Engineer: This site mixes greasy side chains with polar backbone and charged groups. How does a minibinder cover the first without stripping the others of water and leaving them unpartnered? The target is a coenzyme F420-dependent NADP oxidoreductase from Actinomycetes, possibly a single domain of it.

Target sequence: MVVDATNPINETYSDLAITGTSGAEAVQQAVGAVPVVKAFNTVFASRYAAPTENGQPLQLLLAGDDADARARVAELATSLGFAPLDAGGLRLARSLEEIAFLNITLNATKGWAWQSAFQLVGPTA

Starting binder: GPRVATVELPEDDPEDTLSEADEAAIRSADIVIIRRASSDPPFDDGRALVKALRKHKGEFVVILAGDSYDLERVERVAKKVVEAAR

Modelled complex:
Amino acid sequence: MVVDATNPINETYSDLAITGTSGAEAVQQAVGAVPVVKAFNTVFASRYAAPTENGQPLQLLLAGDDADARARVAELATSLGFAPLDAGGLRLARSLEEIAFLNITLNATKGWAWQSAFQLVGPTA
Amino acid sequence: GPRVATVELPEDDPEDTLSEADEAAIRSADIVIIRRASSDPPFDDGRALVKALRKHKGEFVVILAGDSYDLERVERVAKKVVEAAR
């Protein structure tokens, strides 16, 4: 399987390189029948060594059209200490790319230290 | 445990050429990590993922981006890696 952890941002850093679809969906078209999972793109490198905040694992968002591939990526995320959040189909990869772009943009424009992460708070079970 | 290959694409090759050694490593590995040689702090440089992936069974190709690239480059790299993995 292919795990797409990229954030394809335009050269001016003003937007994603593609809108209306996603980089991960383009990768899926490019590789044909090989399953593609969008994952790891929403978490900065600085958080991988200790992916916790306030005693809770950081969420790792993932999306893909192959359910077995999503389950295997979720297992990998769990082994790294993340709480995997399976968003479902690959159509949601554009949402994952936008969430990452927002976090990147906030750090770049506000001068933060690349430590921030989005977390879905509330009843999720 | 699984064999992990890390392939670093040089920033000065606009074609993202895979070397013969890279293709051989991709074919023999259970897990392949593809990244650009970049100091961009937003993303993992692959070290944490390599450590975790050595504990897991299965074939993963993880594509990591550098600072800036376009969609055509991501597509090209993905195609080349999948073809090399055959």

Analyst: All structures and binding effects here are computed, not measured. Each trial is compared with the template, the best design so far.

Engineer: What does V32F do in the binder's second strand?

Analyst: It is predicted to improve binding greatly and becomes the template. V32 has no steady contact, whereas F32 forms backbone hydrogen bonds with target M1 and V3, previously paired with the binder's third strand. The pose shifts, and binder D30 gains a salt bridge to target R72. The new arrangement probably explains the gain, though backbone bonds don't explain why phenylalanine favors it.

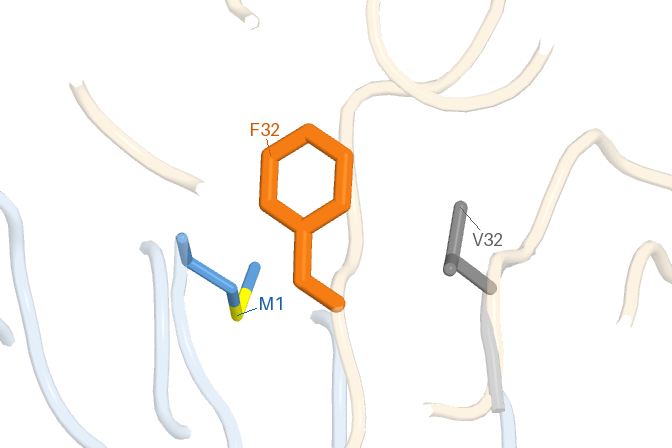
V32F near target M1, with the old binder laid onto the new pose; the old side chain is gray, the new one orange and target residues blue. Each close-up shows one of several predicted models, with close polar atoms joined by dashes; a bond that most other predictions lack is treated as absent in the text.

Engineer: And A78E, in the third helix?

Analyst: Computed binding goes down sharply, so alanine stays. It only grazes target V27 and V31. Glutamate rests against V27 but brings its negative charge close to target D4, and repulsion beside a greasy patch is the likely cost.

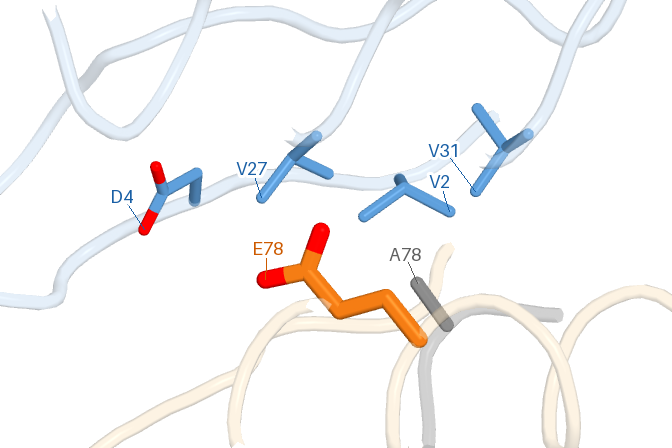
A78E with target V2, D4, V27 and V31.

Engineer: What about R35A, in the second strand?

Analyst: This is a better predicted binder and the new template. Arginine hydrogen-bonds to the backbone of target A5 and F40, while alanine just brushes A5 and T6. However, binder Y69 gains contact with target I9, and binder L71 with P8 and G23. Removing a bulky, charged group may let other residues settle closer.

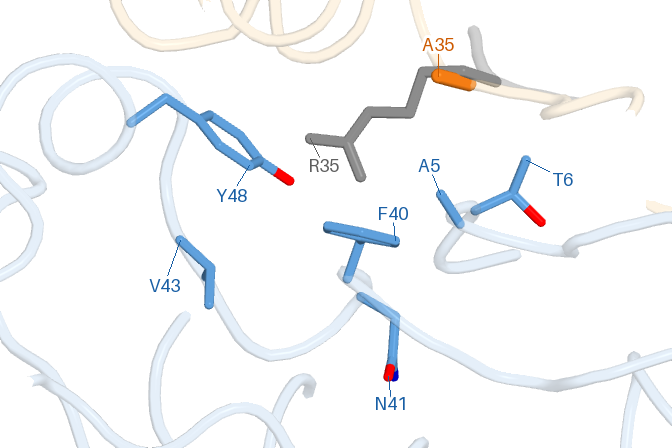
R35A with target A5, T6, F40, N41, V43 and Y48.

Engineer: How does the loop mutation F43R fare?

Analyst: Computed binding is essentially unchanged, and the template stands. Both side chains lie against target W114, plausibly because a tryptophan ring suits either another ring or arginine's flat cation.

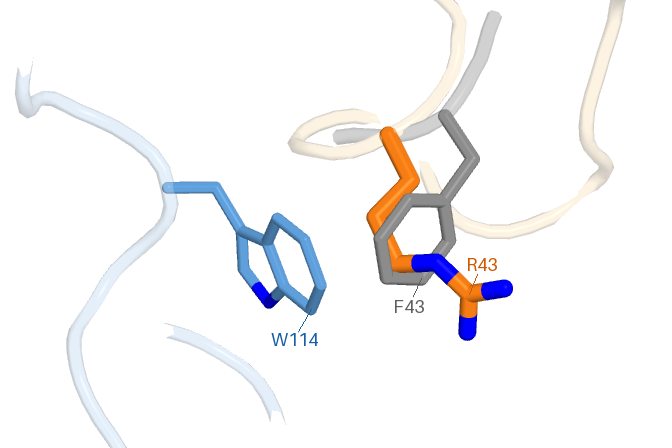
F43R beside target W114.

Engineer: Suppose F32T and I34A in the second strand come with Y69L in a loop.

Analyst: The combination underperforms badly in silico and is dropped. The strand keeps its backbone bonds, but A34 loses isoleucine's packing on target V2. L69 touches only target T6, giving up tyrosine's contacts with N7, P8 and I9 and a backbone bond to I9. Lost packing is a plausible cause, but no single mutation can be blamed.

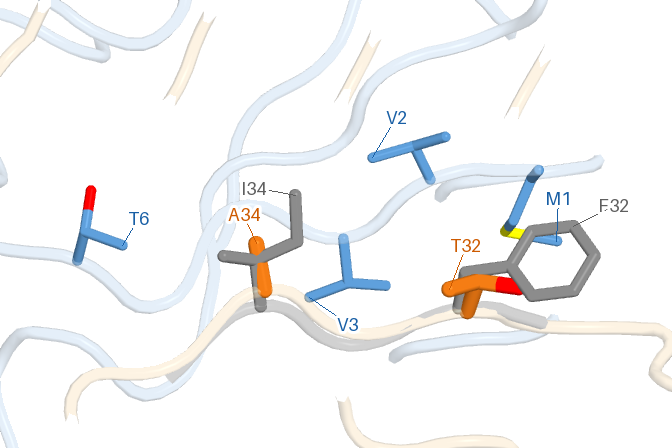
I34A and F32T with target M1, V2, V3 and T6.

Engineer: What of the loop mutations P42A and S68V, with E59I in the third strand?

Analyst: Together they are predicted to improve binding, and all enter the template. A42 keeps proline's contact with target W114. Neither E59 nor S68 has a steady partner, whereas I59 meets target L76 and V68 meets target E11. Added nonpolar contact may help, though the credit belongs to the group.

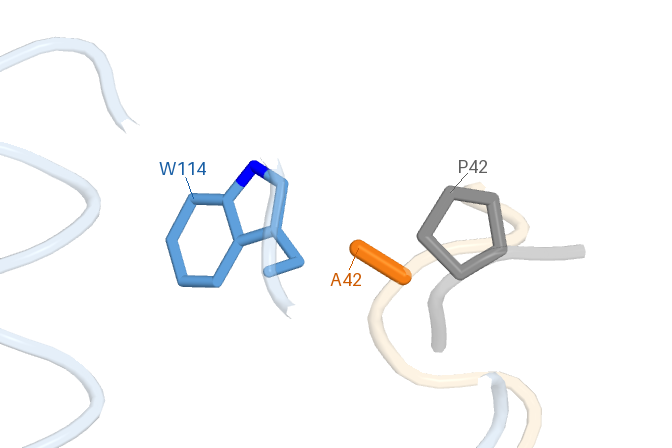
P42A beside target W114.

Engineer: Back in the third helix, what does A78G do?

Analyst: It performs about equally in silico, so alanine remains. Glycine loses the faint touch on target V27 and still grazes V31. The methyl group apparently contributes little.

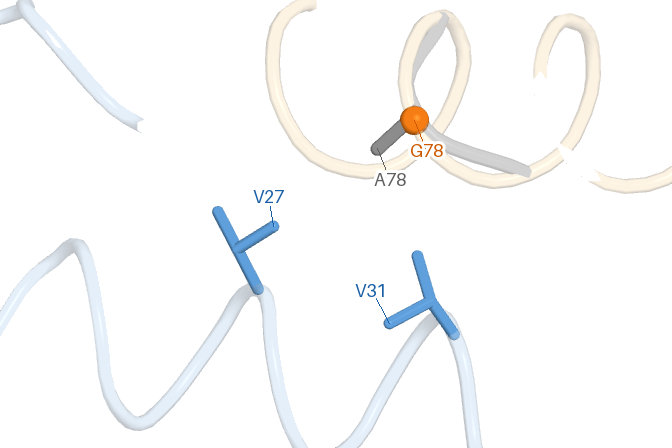
A78G with target V27 and V31.

Engineer: And H56G, in the loop after the second helix?

Analyst: Predicted binding holds level, and the template is kept. Histidine sits against target L76 and hydrogen-bonds to S79, while glycine has no steady contact. That bond may be worth little more than the bonds to water it replaces.

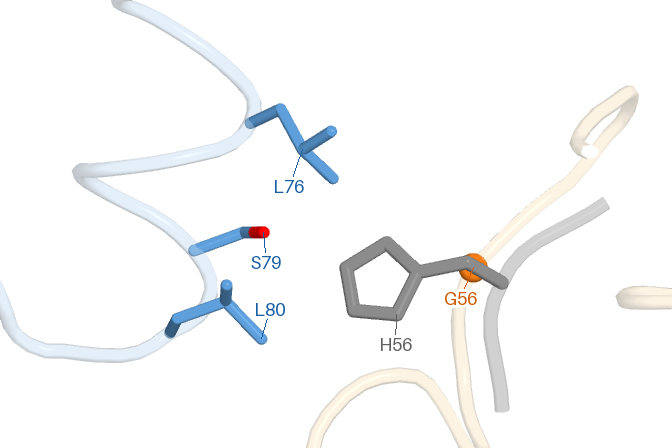
H56G with target L76, S79 and L80.

Engineer: How about I31V in the second strand, with L71A and E75Q in the third helix?

Analyst: The set is neither a better nor a poorer predicted binder and is not adopted. V31 retains isoleucine's contacts with target M1 and R72. A71 loses target A26 and scarcely reaches I18, while Q75 adds A26 and V27 to glutamate's contact with A30. These changes may offset one another.

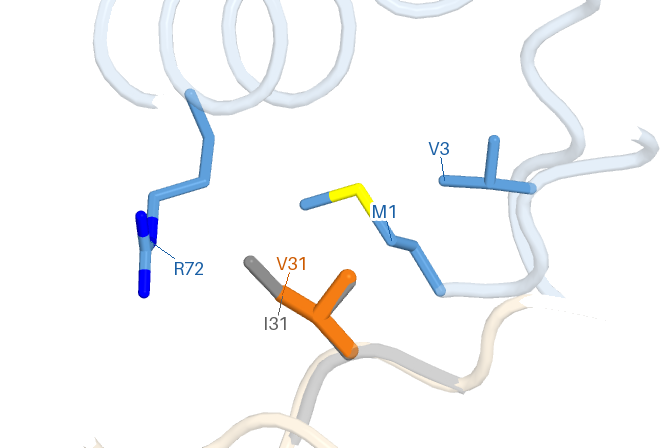
I31V with target M1, V3 and R72.

Engineer: What happens with F43M in the binder's loop?

Analyst: Computed binding hardly moves, so phenylalanine stays. Its ring touches target I104 and W114, whereas the flexible methionine turns to N7, I9 and Y13. This position seems able to trade one patch for another.

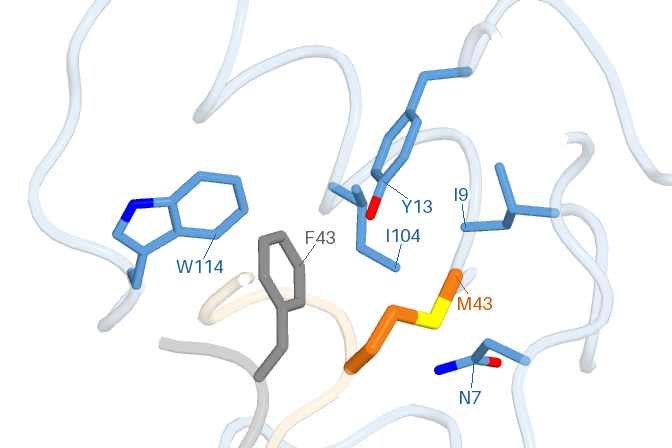
F43M with target N7, I9, Y13, I104 and W114.

Engineer: Take I34L in the second strand, A48M in the second helix and A78H in the third.

Analyst: They are predicted to impair binding and are discarded. L34 keeps the backbone bonds but exchanges target V2 for T6. M48 touches target A45 and Y48, as alanine does. H78 presses on target V2 and V27, where alanine has only glancing contacts nearby. Poorer strand packing or a bulky polar ring among valines could be responsible, but neither is isolated.

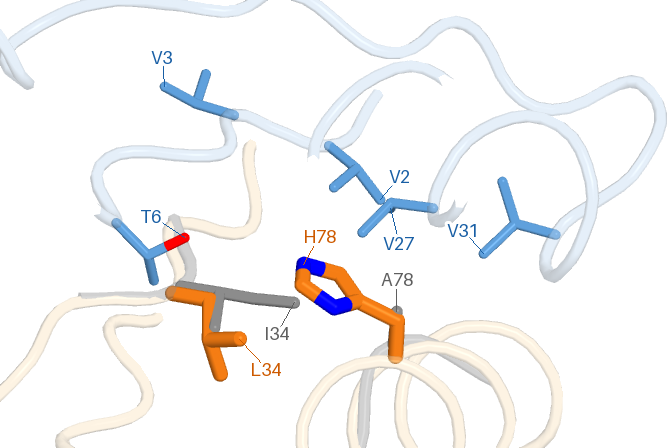
I34L and A78H with target V2, V3, T6, V27 and V31.

Engineer: What does A52K do in the second helix?

Analyst: It makes no real difference in silico and is left out. Lysine keeps alanine's contact with target Y48, reaches L80 and hydrogen-bonds to the backbone of Y48 and A49. The cost of restraining and partly dehydrating it may cancel those gains.

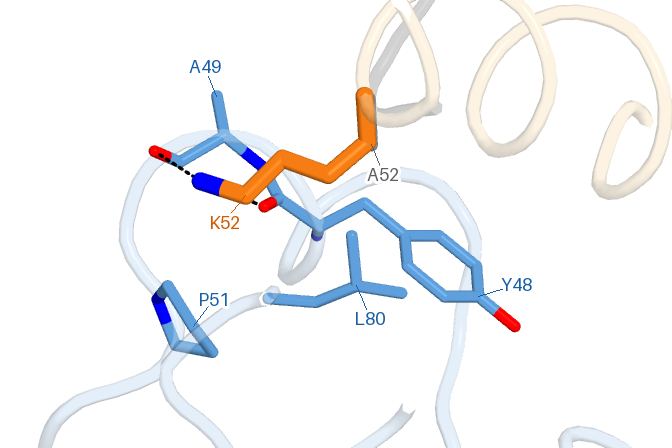
A52K with target Y48, A49, P51 and L80.

Engineer: And Y69W, in the loop before the third helix?

Analyst: Predicted binding stays about the same, and tyrosine is retained. Both rings cover target N7, P8 and A17. Tryptophan replaces packing on T6 with a hydrogen bond and reaches G23, while binder L71 loses target A26. Either broad ring seems to suit this surface.

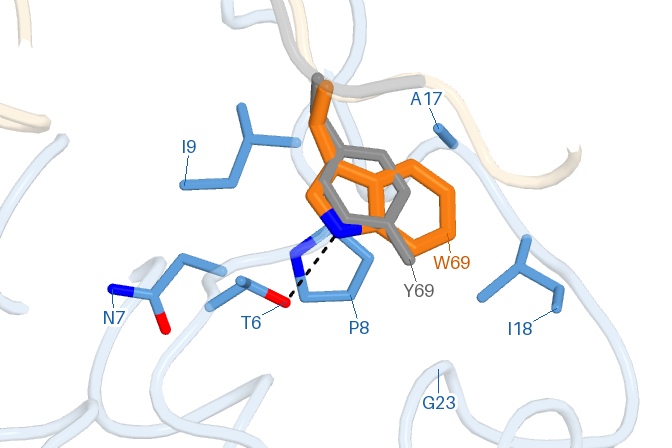
Y69W with target T6, N7, P8, I9, A17, I18 and G23.

Engineer: What about A42E in a loop, with L71M and E75Y in the third helix?

Analyst: Computed binding shows little change, leaving the template as it is. E42 still touches target W114. M71 keeps target I18 but loses A26, while Y75 moves from A30 to A26 and V27. Much the same surface stays covered, which may explain the tie.

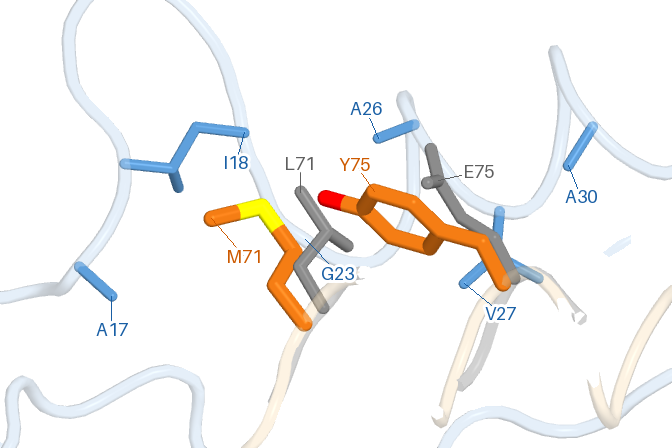
E75Y and L71M with target A17, I18, G23, A26, V27 and A30.

Engineer: How does L53F fare in the second helix?

Analyst: It is a comparable predicted binder, so leucine remains. Phenylalanine adds target F40 to the existing contacts with L76 and L80, but binder A52 loses target Y48. Leucine probably covers this greasy patch well enough.

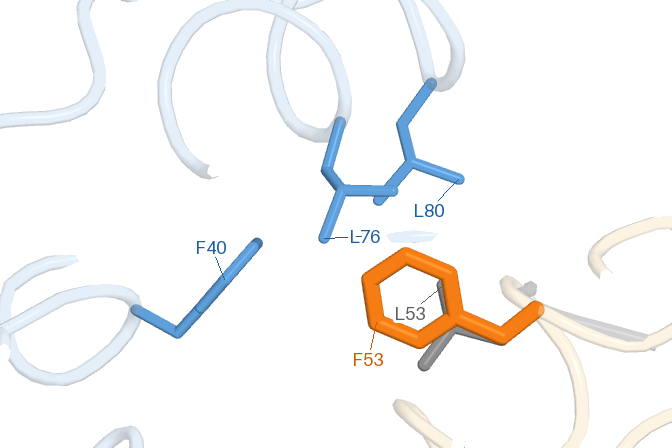
L53F with target F40, L76 and L80.

Engineer: And E75Q on its own?

Analyst: It leaves computed binding about level and is not carried forward. Glutamine keeps the contact with target A30, reaches A26 and hydrogen-bonds to that residue's backbone. The negative charge appears dispensable here.

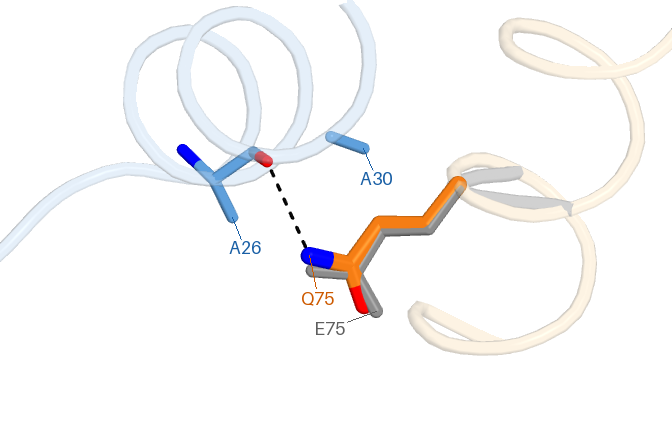
E75Q with target A26 and A30.

Engineer: What about F32K in the second strand, L53M in the second helix and H56Q just beyond it?

Analyst: The trio matches the template in silico and does not replace it. K32 preserves the backbone bonds to target M1 and V3, suggesting that the pairing needs no ring here. M53 adds target F40 to L76 and L80, and Q56 reproduces histidine's contacts with L76 and S79.

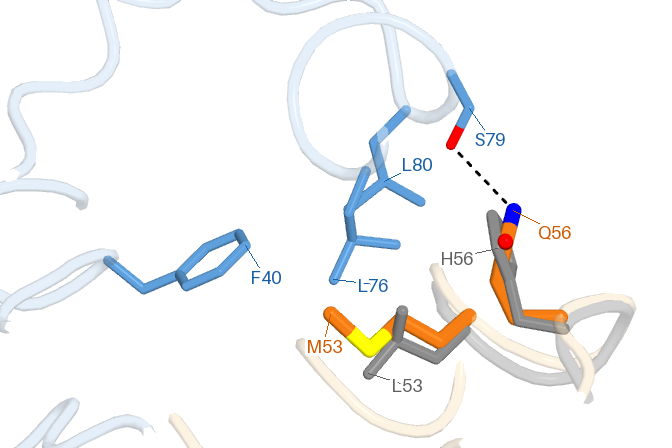
H56Q and L53M with target F40, L76, S79 and L80.

Engineer: Which design is best overall?

Analyst: The one carrying V32F, R35A, P42A, E59I and S68V. It is a far better predicted binder than the start, with a confidently modelled interface.

Final binder: GPRVATVELPEDDPEDTLSEADEAAIRSADIFIIARASSDPAFDDGRALVKALRKHKGIFVVILAGDVYDLERVERVAKKVVEAAR

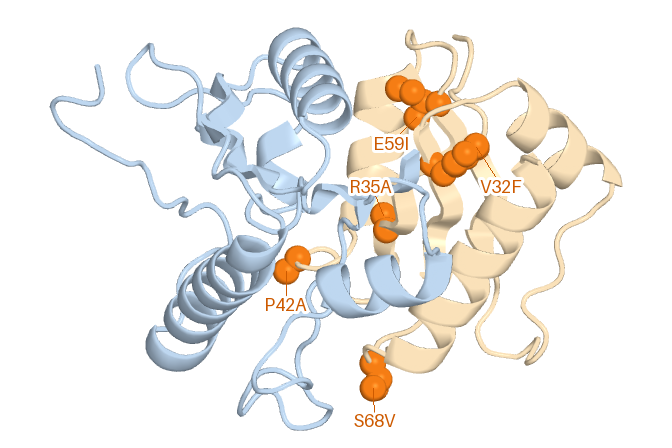
The final complex, with the target pale blue, the binder pale orange and side chains that differ from the start as orange spheres.

Engineer: So what does this target want from a binder?

Analyst: The predictions favor backbone pairing between binder residues 30, 32 and 34 and target M1, V3 and A5, with binder D30 beside target R72. Phenylalanine at binder position 32 brings that arrangement about, though lysine is tolerated in combination. They also favor alanine at 35, a small residue at 78 and, less certainly, isoleucine at 34 and an aromatic ring at 69.

In the models, nonpolar binder residues at 49, 53 and 59 cover target F40, Y48, L76 and L80, while binder V68 meets target E11. Binder positions 43, 52, 56 and 75 accept varied chemistry, and extra hydrogen bonds alone bring no predicted gain. The predictions argue against arginine at 35, against trimming the packing around the paired strand and position 69 together, and especially against a negative charge at 78, close to target D4.